The binder covers a surface of the target made of several β-strands and the loops around them, including the proline-rich N-terminal segment and a loop rich in aspartate. The target is the hypervirulence associated protein TUDOR domain-containing protein from Dothideomycetes, possibly a single domain of it, and the binder is an 81-residue helical minibinder. All structures and effects on binding described here are computed, and should be read as plausible estimates rather than measurements.

Target sequence: MPRIMAPPPSGEFQIRVAKPFSGNPTHTIEVIGEPNRPAVVRVTNHKGDSTDEKTGDVPKDDVNELTQLVNTVRGFPSHPSKDVYGLDTKLELNTFEIQWASDDDDNATDEVGGETKDDFKRVVDSIEALARQFAKNDSAI

Starting binder sequence: SRRRLARVRRRLYRFFYELFAGTGLSDAELRRRARRFFRAYLRAFFAAIGEDVEDLSERVFERLLRFFIARFELRLRRRRA

In silico complex, binder last:
């Protein structure tokens, strides 16, 4: 029986972008929600001694478009220590059913095809665009 | 099993809410307790879909815990704002 045949009641997910690829992140974007409902986007920046955090609501239609796009990364190559996508960026898709991250060590490969790199970049760019559009303040949930 | 998952999830959220409501515990002790309760939730969830939580790598478990805590923190902010 495939795990995706009967999805659990939660449907909850986290999509996370973190920079840099190596070490502690100084910039993170998290999109947290459920399919077919608005989600929360949270952007965290560390600059020297300070931490800046902004949040916002992502409309349902934007959530659905993002999750469709992010589902394409579920089978992509990963590497725990090498930035094989060339963006100095970690990308994570976390649900209780499916877990994928660009820094996973299960499917480590040293090379990624150009089309796959382009798709990864499109996903990261889309998340960054949503963050710029919707993450405007600290009090919104 | 869907009803059981909903009950376990509600208990987990109640636990986190009560824990963060000023227990006086250290961050390390809170993290240990949160980890224990979250593993129990995942065990119930995985059992409902025919999987075993003990098959998760520690790396994946920590990502799921971070995900859960992040979702819980966002819910707390709604109540504080």

Edits are always to the binder. Each variant is compared with the baseline, meaning the best design up to that point. The first baseline is the starting design, which the calculation cannot place on the target with confidence.

The first variant has leucine in place of Ile49, in helix 2, and serine in place of Leu74, in helix 3. The predicted effect is negative. Neither design settles into a reliable position, so there are no contacts to explain the difference, and the starting design stays.

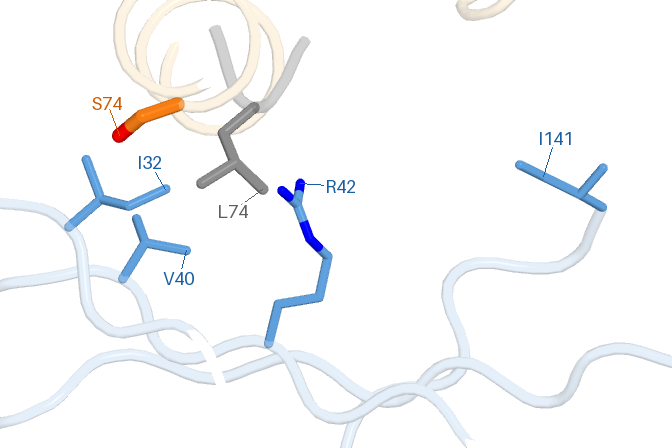
Serine in place of Leu74 near target Ile32, Val40 and Arg42, with the old side chain gray, the new one orange and target residues blue. Throughout, dashed lines are the polar contacts of just the one model drawn; the text follows the consensus of the predictions, so the two can differ.

Lysine in place of Glu51 and phenylalanine in place of Leu56, both in a loop, are disfavored by the calculation. The placement remains uncertain, leaving the cause unknown, and neither edit is kept.

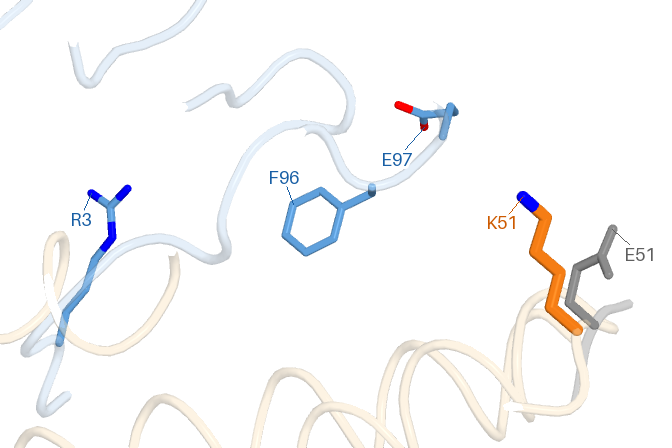
Lysine in place of Glu51, with target Arg3, Phe96 and Glu97.

With leucine in place of Arg71, in helix 3, the binder is predicted to bind more tightly. It now takes up a defined position, with Leu71 against target Glu12, Ile32 and Phe96. A compact hydrocarbon side chain probably suits this partly nonpolar patch better than a long charged one, which is costly to bury. This variant becomes the baseline.

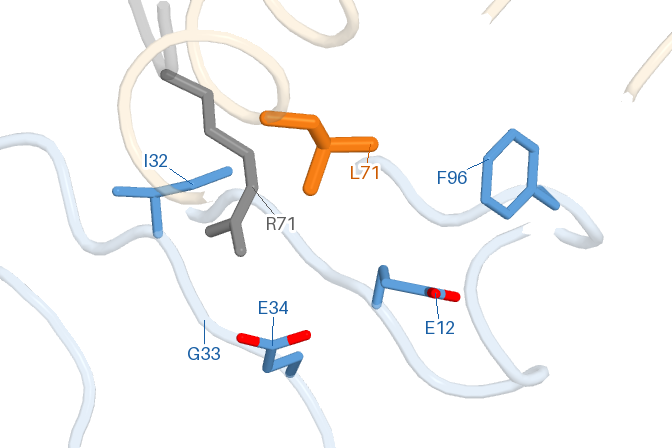
Leucine in place of Arg71, with target Glu12, Ile32, Gly33, Glu34 and Phe96.

Arginine in place of Glu51, together with tyrosine in place of Leu71, makes predicted binding much stronger. Glu51 had no lasting contact, whereas Arg51 hydrogen-bonds to the backbone of target Glu97 and removes a negative charge from an acidic neighborhood. Tyr71 still lies against target Glu12 and Ile32, leaves Phe96, and both touches and hydrogen-bonds to Glu34. The binder shifts, and its Arg9 gains a salt bridge to target Glu12. Either edit could be responsible, and both are carried forward.

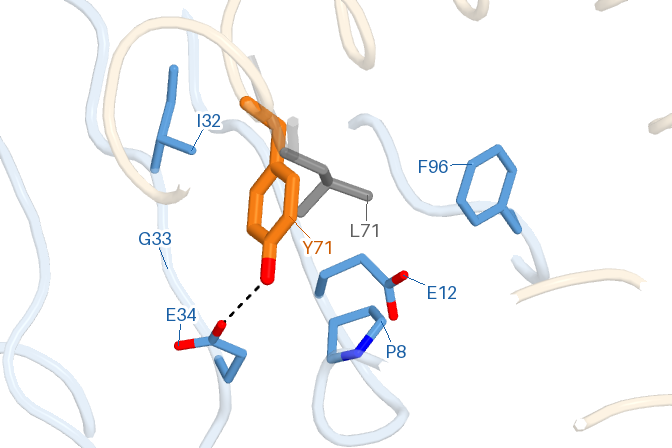
Tyrosine in place of Leu71, with target Pro8, Glu12, Ile32, Glu34 and Phe96.

In helix 1, methionine in place of Tyr13 and arginine in place of Tyr17 have a strongly negative predicted effect. The binder can no longer be placed reliably. Tyr13 had hydrogen-bonded to target Glu12, which methionine cannot do in the same way, while Tyr17 had no persistent contact. The lost bond is a plausible cause, though not an isolated one, and both tyrosines stay.

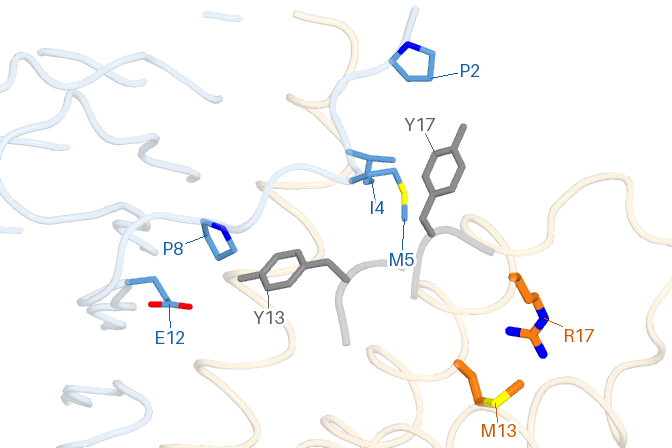
Methionine in place of Tyr13 and arginine in place of Tyr17, overlaid on the baseline pose, with target Pro2, Ile4, Met5, Pro8 and Glu12.

A variant with tyrosine in place of Leu64 and phenylalanine in place of Tyr71, both in helix 3, is strongly disfavored by the calculation. Tyr64 extends beyond target Gln99 to Ile4, Ala6 and Phe96, and the binder shifts. Phe71 keeps the packing on target Glu12 and Ile32 but has no hydroxyl to offer Glu34. The missing hydroxyl, the extra bulk at position 64, or both may be to blame. The baseline is unchanged.

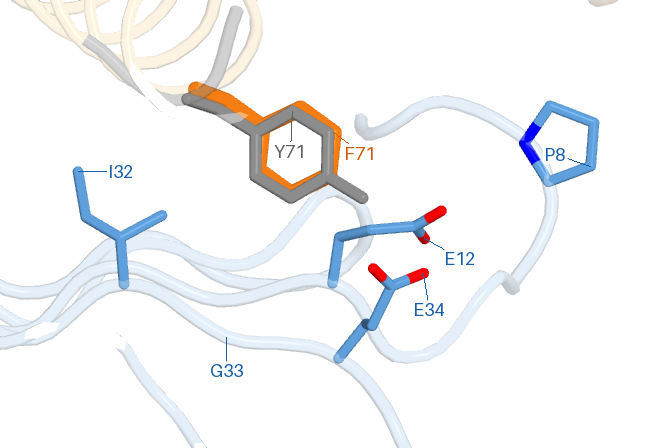
Phenylalanine in place of Tyr71, with target Pro8, Glu12, Ile32, Gly33 and Glu34.

Predicted binding is much weaker with histidine in place of Tyr13 and isoleucine in place of Tyr41. His13 retains a hydrogen bond to target Glu12, but Ile41, in helix 2, loses the tyrosine's contact with target Phe96. Binder Arg78 also loses its salt bridge to target Asp57. A bond from position 13 is evidently not enough, and the lost aromatic packing may matter. Both edits are dropped.

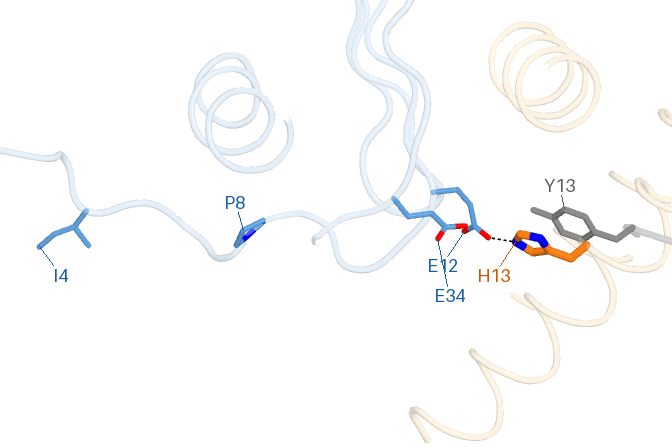
Histidine in place of Tyr13, with target Ile4, Pro8, Glu12 and Glu34.

Tyrosine in place of Arg51 and serine in place of Ala70 give a variant predicted to bind far more weakly. Ser70, in helix 3, hydrogen-bonds to target Glu30 and Arg42, which alanine only grazed. Tyr51, however, gives up the bond to the backbone of target Glu97, and the binder moves. The new polar contacts apparently do not compensate, and the baseline stands.

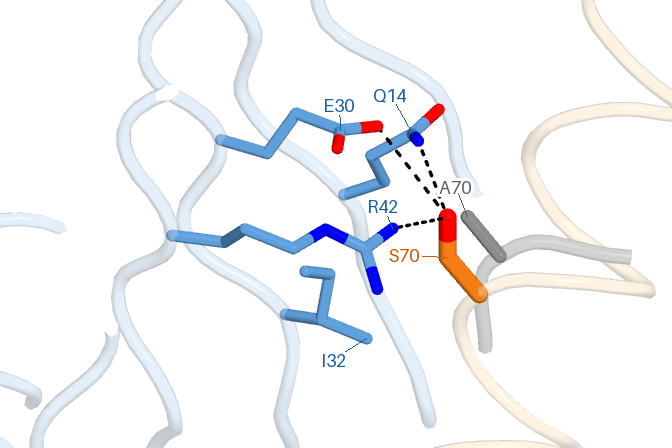
Serine in place of Ala70, with target Gln14, Glu30, Ile32 and Arg42.

For aspartate in place of Arg59 and leucine in place of Phe67, both in helix 3, the predicted effect is strongly negative. No dependable pose survives. Arg59 had formed a salt bridge with target Asp103, which an aspartate would be expected to repel. Phe67 had covered target Glu12, Phe13, Gln14, Asn94, Thr95 and Phe96, a broad patch for leucine to fill. Neither edit is retained.

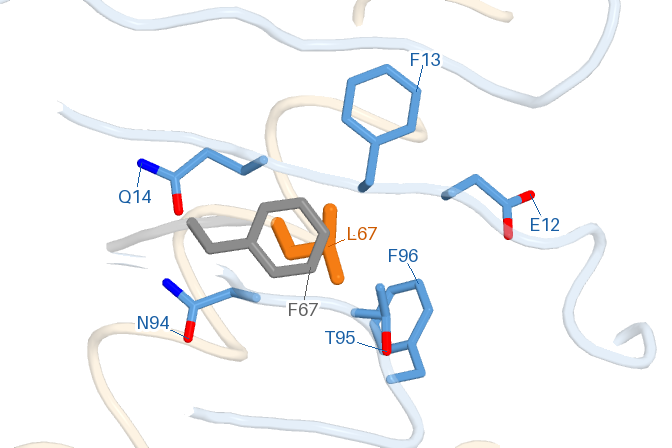
Leucine in place of Phe67, with target Glu12, Phe13, Gln14, Asn94, Thr95 and Phe96.

Further along helix 3, arginine in place of Glu73 and valine in place of Leu74 are favored by the calculation. Both lose contact with target Arg42, including the salt bridge from Glu73, and Arg73 only brushes target Ile141. Val74 stays on target Ile32 and Val40, while binder Arg78 gains hydrogen bonds to the backbone of target Pro38 and Ala39. The smaller valine may let the helix end sit closer, although the edits cannot be separated. Both join the baseline.

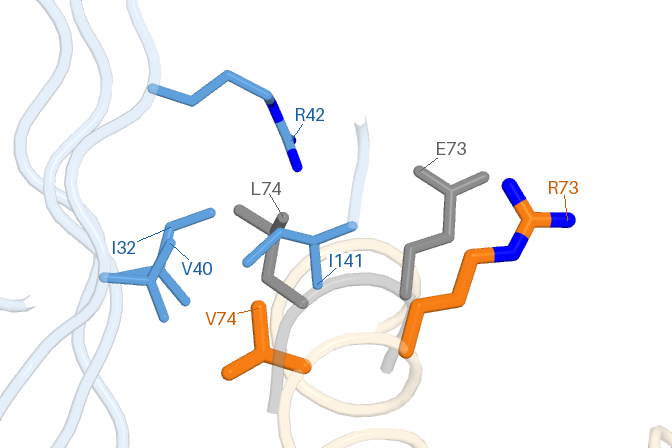
Valine in place of Leu74 and arginine in place of Glu73, with target Ile32, Val40, Arg42 and Ile141.

Phenylalanine in place of Leu12, in helix 1, and valine in place of Leu42, in helix 2, weaken predicted binding. Both leucines rested on target Phe96. Phe12 no longer holds that contact and the shorter Val42 scarcely reaches it, suggesting that the fit around this ring depends on shape as well as hydrophobicity. The leucines remain.

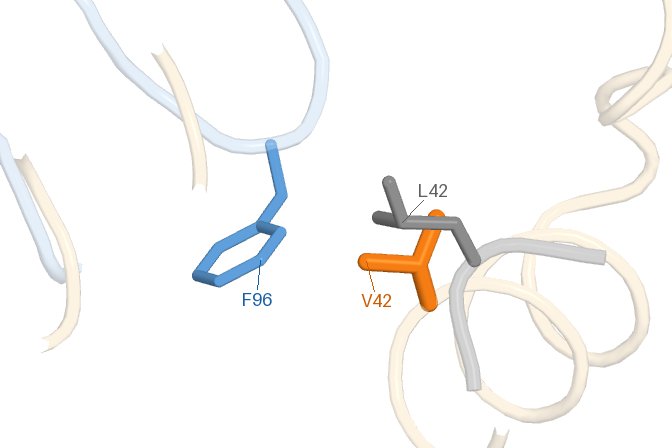
Valine in place of Leu42, with target Phe96.

With glycine in place of Ala28 and lysine in place of Val60, the predicted effect is positive. Position 28, in helix 2, has no regular contact before or after. Lys60, in helix 3, keeps the valine's packing on target Gln99, hydrogen-bonds to that residue's backbone and forms salt bridges with Asp104 and Asp106. Binder Arg59 additionally reaches target Asp105. Charge pairing with the acidic loop is the likelier explanation, though lysine is not tested alone. The pair enters the baseline.

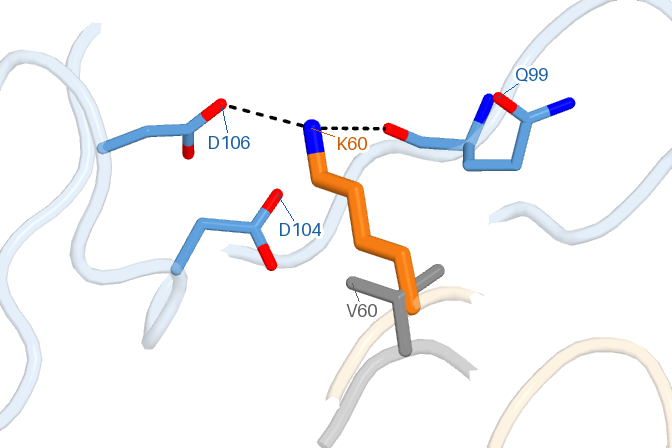
Lysine in place of Val60, with target Gln99, Asp104 and Asp106.

The calculation strongly disfavors tryptophan in place of Tyr13 combined with tyrosine in place of Leu64. Trp13 touches target Met5 and Pro8 but loses Pro7 and the hydrogen bond to Glu12. Tyr64 bonds to the backbone of target Phe96 and Glu97, while binder Phe38 and Tyr41 lose their hold on Phe96. The larger side chains may disturb the existing packing, and the variant is set aside.

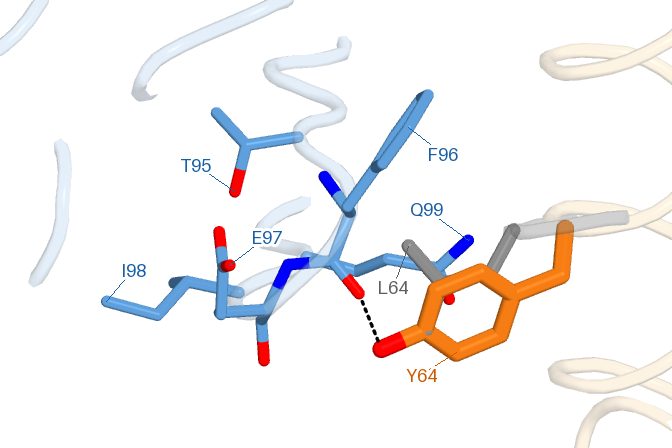
Tyrosine in place of Leu64, with target Thr95, Phe96, Glu97, Ile98 and Gln99.

Leucine in place of Phe67, now with isoleucine in place of Leu76, is predicted to bind much more weakly. Leu67 keeps target Phe13, Gln14 and Thr95 but no longer covers Glu12 or Asn94. Position 76, also in helix 3, makes no sustained contact in either form. The loss of the broad ring is thus the more probable cause, in keeping with the earlier Leu67 variant. The baseline is retained.

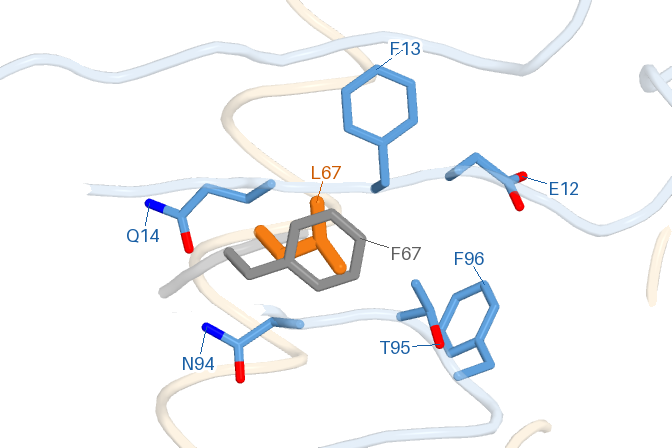
Leucine in place of Phe67, with target Glu12, Phe13, Gln14, Asn94, Thr95 and Phe96.

Glutamate in place of Phe46, in helix 2, has a large negative predicted effect on its own. Phe46 made only glancing contact with target Phe96 and Gln99, too little to explain the result. Yet the binder shifts, and its Arg9 loses target Pro8, Ser10 and Glu12. The phenylalanine may support the binder's own helical packing, or a negative charge may be unwelcome near this acidic surface. Phe46 is kept.

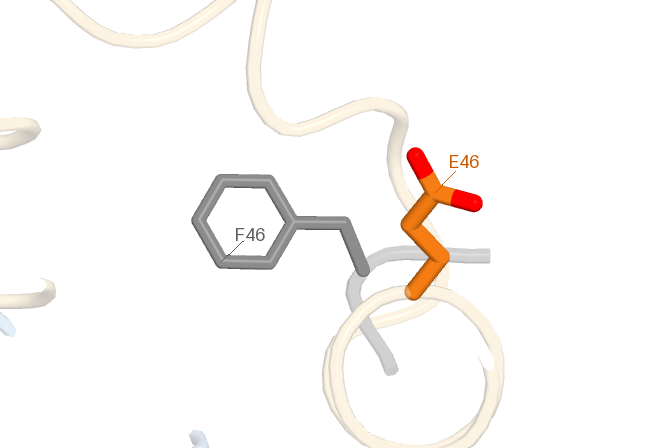
Glutamate in place of Phe46, with the baseline binder overlaid on the new pose and no target residue near enough to draw.

Alanine in place of Leu64 and serine in place of Tyr71 leave predicted binding far weaker. Ala64 hardly reaches target Gln99. Ser71 hydrogen-bonds to target Glu12 but loses the ring's packing and the bond to Glu34, and binder Arg9 loses its salt bridge to Glu12. The small side chains probably leave the interface underfilled, and neither is adopted.

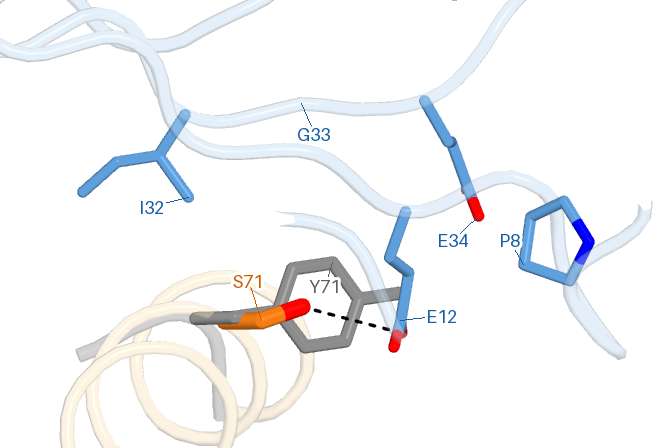
Serine in place of Tyr71, with target Pro8, Glu12, Ile32, Gly33 and Glu34.

A variant carrying lysine in place of Tyr17 and valine in place of Arg59 is disfavored by the calculation. Lys17 loses the contact that Tyr17 now makes with target Met1. Val59 can form neither the salt bridges to target Asp103 and Asp105 nor the bond to the Asp103 backbone. Either loss could contribute, and the baseline holds.

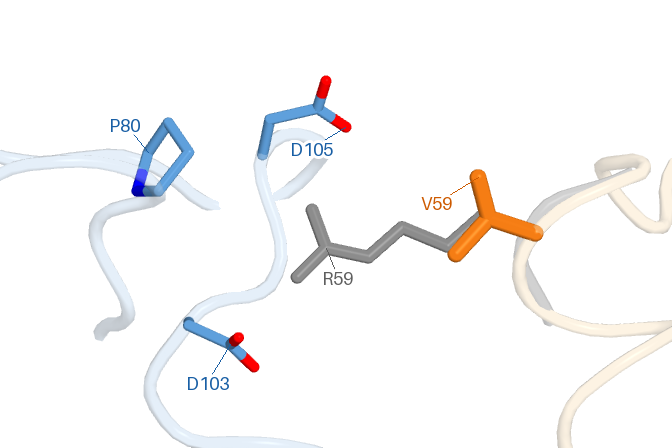
Valine in place of Arg59, with target Pro80, Asp103 and Asp105.

With valine in place of Tyr41 and methionine in place of Leu42, the binder is predicted to bind more weakly. Met42 preserves contact with target Phe96, but Val41 does not, and binder Phe38 also comes away from it. As with isoleucine earlier, a short branched residue at position 41 seems unable to stand in for the ring. The edits are discarded.

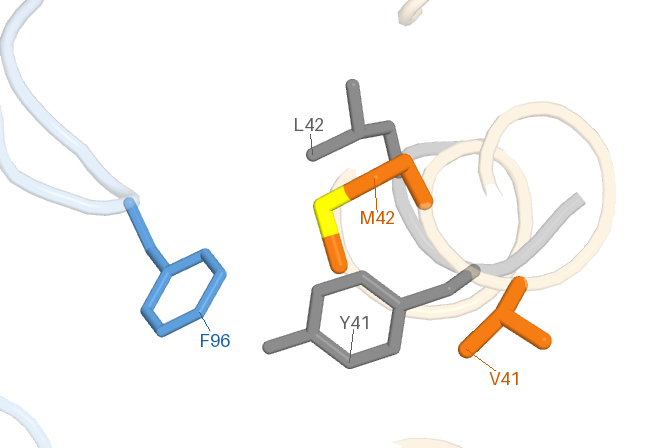
Methionine in place of Leu42 and valine in place of Tyr41, with target Phe96.

Arginine in place of Tyr17 and arginine in place of Lys60 produce a strongly negative predicted effect. Arg60 keeps the salt bridges to target Asp104 and Asp106 but loses both the packing and the backbone bond at Gln99. Arg17 loses target Met1, and as the binder shifts, its Arg10 and Tyr13 leave the target's N-terminal prolines. Keeping the charge at position 60 does not preserve the fit here, though Arg17 may be responsible. Neither edit is taken up.

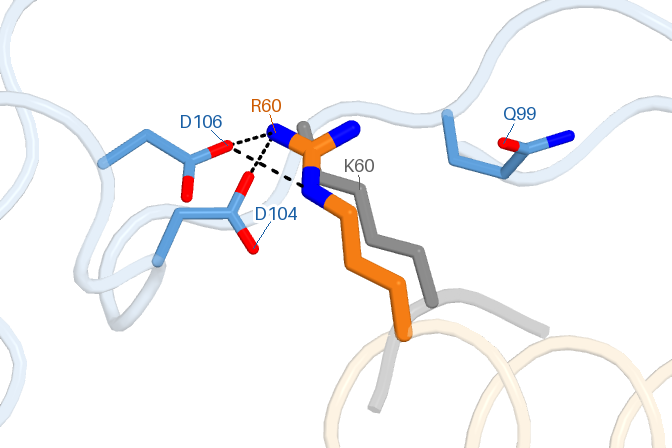
Arginine in place of Lys60, with target Gln99, Asp104 and Asp106.

The best design overall is the baseline carrying Gly28, Arg51, Lys60, Tyr71, Arg73 and Val74. It is predicted to bind much more tightly than the starting design, and its interface is modelled with confidence.

Final binder sequence: SRRRLARVRRRLYRFFYELFAGTGLSDGELRRRARRFFRAYLRAFFAAIGRDVEDLSERKFERLLRFFIAYFRVRLRRRRA

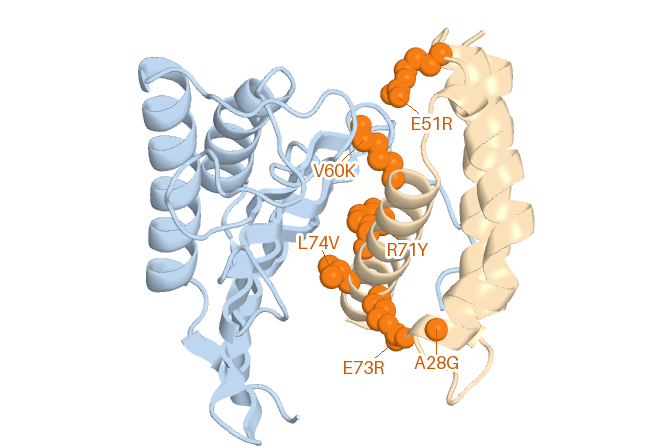
The final complex, with the target pale blue, the binder pale orange and side chains that differ from the start as orange spheres.

Taken together, the predictions favor a binder with a close-fitting nonpolar center and basic residues around it. Target Phe96 is enclosed by binder Leu12, Phe38, Tyr41, Leu42, Phe45 and Phe68, with a ring apparently preferred at position 41. Binder position 67 suits a broad aromatic side chain across the neighboring strands, position 64 a leucine on target Gln99, and position 74 a compact hydrophobic residue on target Ile32 and Val40. Tyrosines at binder positions 13 and 71 combine packing with hydrogen bonds to target Glu12 and Glu34, respectively, and binder Tyr17 rests on target Met1.

The target's acidic residues call for positive partners. Binder Arg9 pairs with target Glu12 and binder Arg78 with target Asp57, while binder Arg59, Lys60 and Arg63 engage the loop from Asp103 to Asp106. Binder Arg51 and Lys60 also bond to the target backbone at Glu97 and Gln99, respectively.

The predictions argue against arginine at binder position 71, an acidic residue at 46 or 59, smaller side chains at 41 or 67, a much larger or smaller one at 64, and replacing the tyrosines at 13, 17 and 71. Only the effects of leucine at 71 and glutamate at 46 are seen in isolation, so the other preferences remain inferences from paired edits and modelled contacts.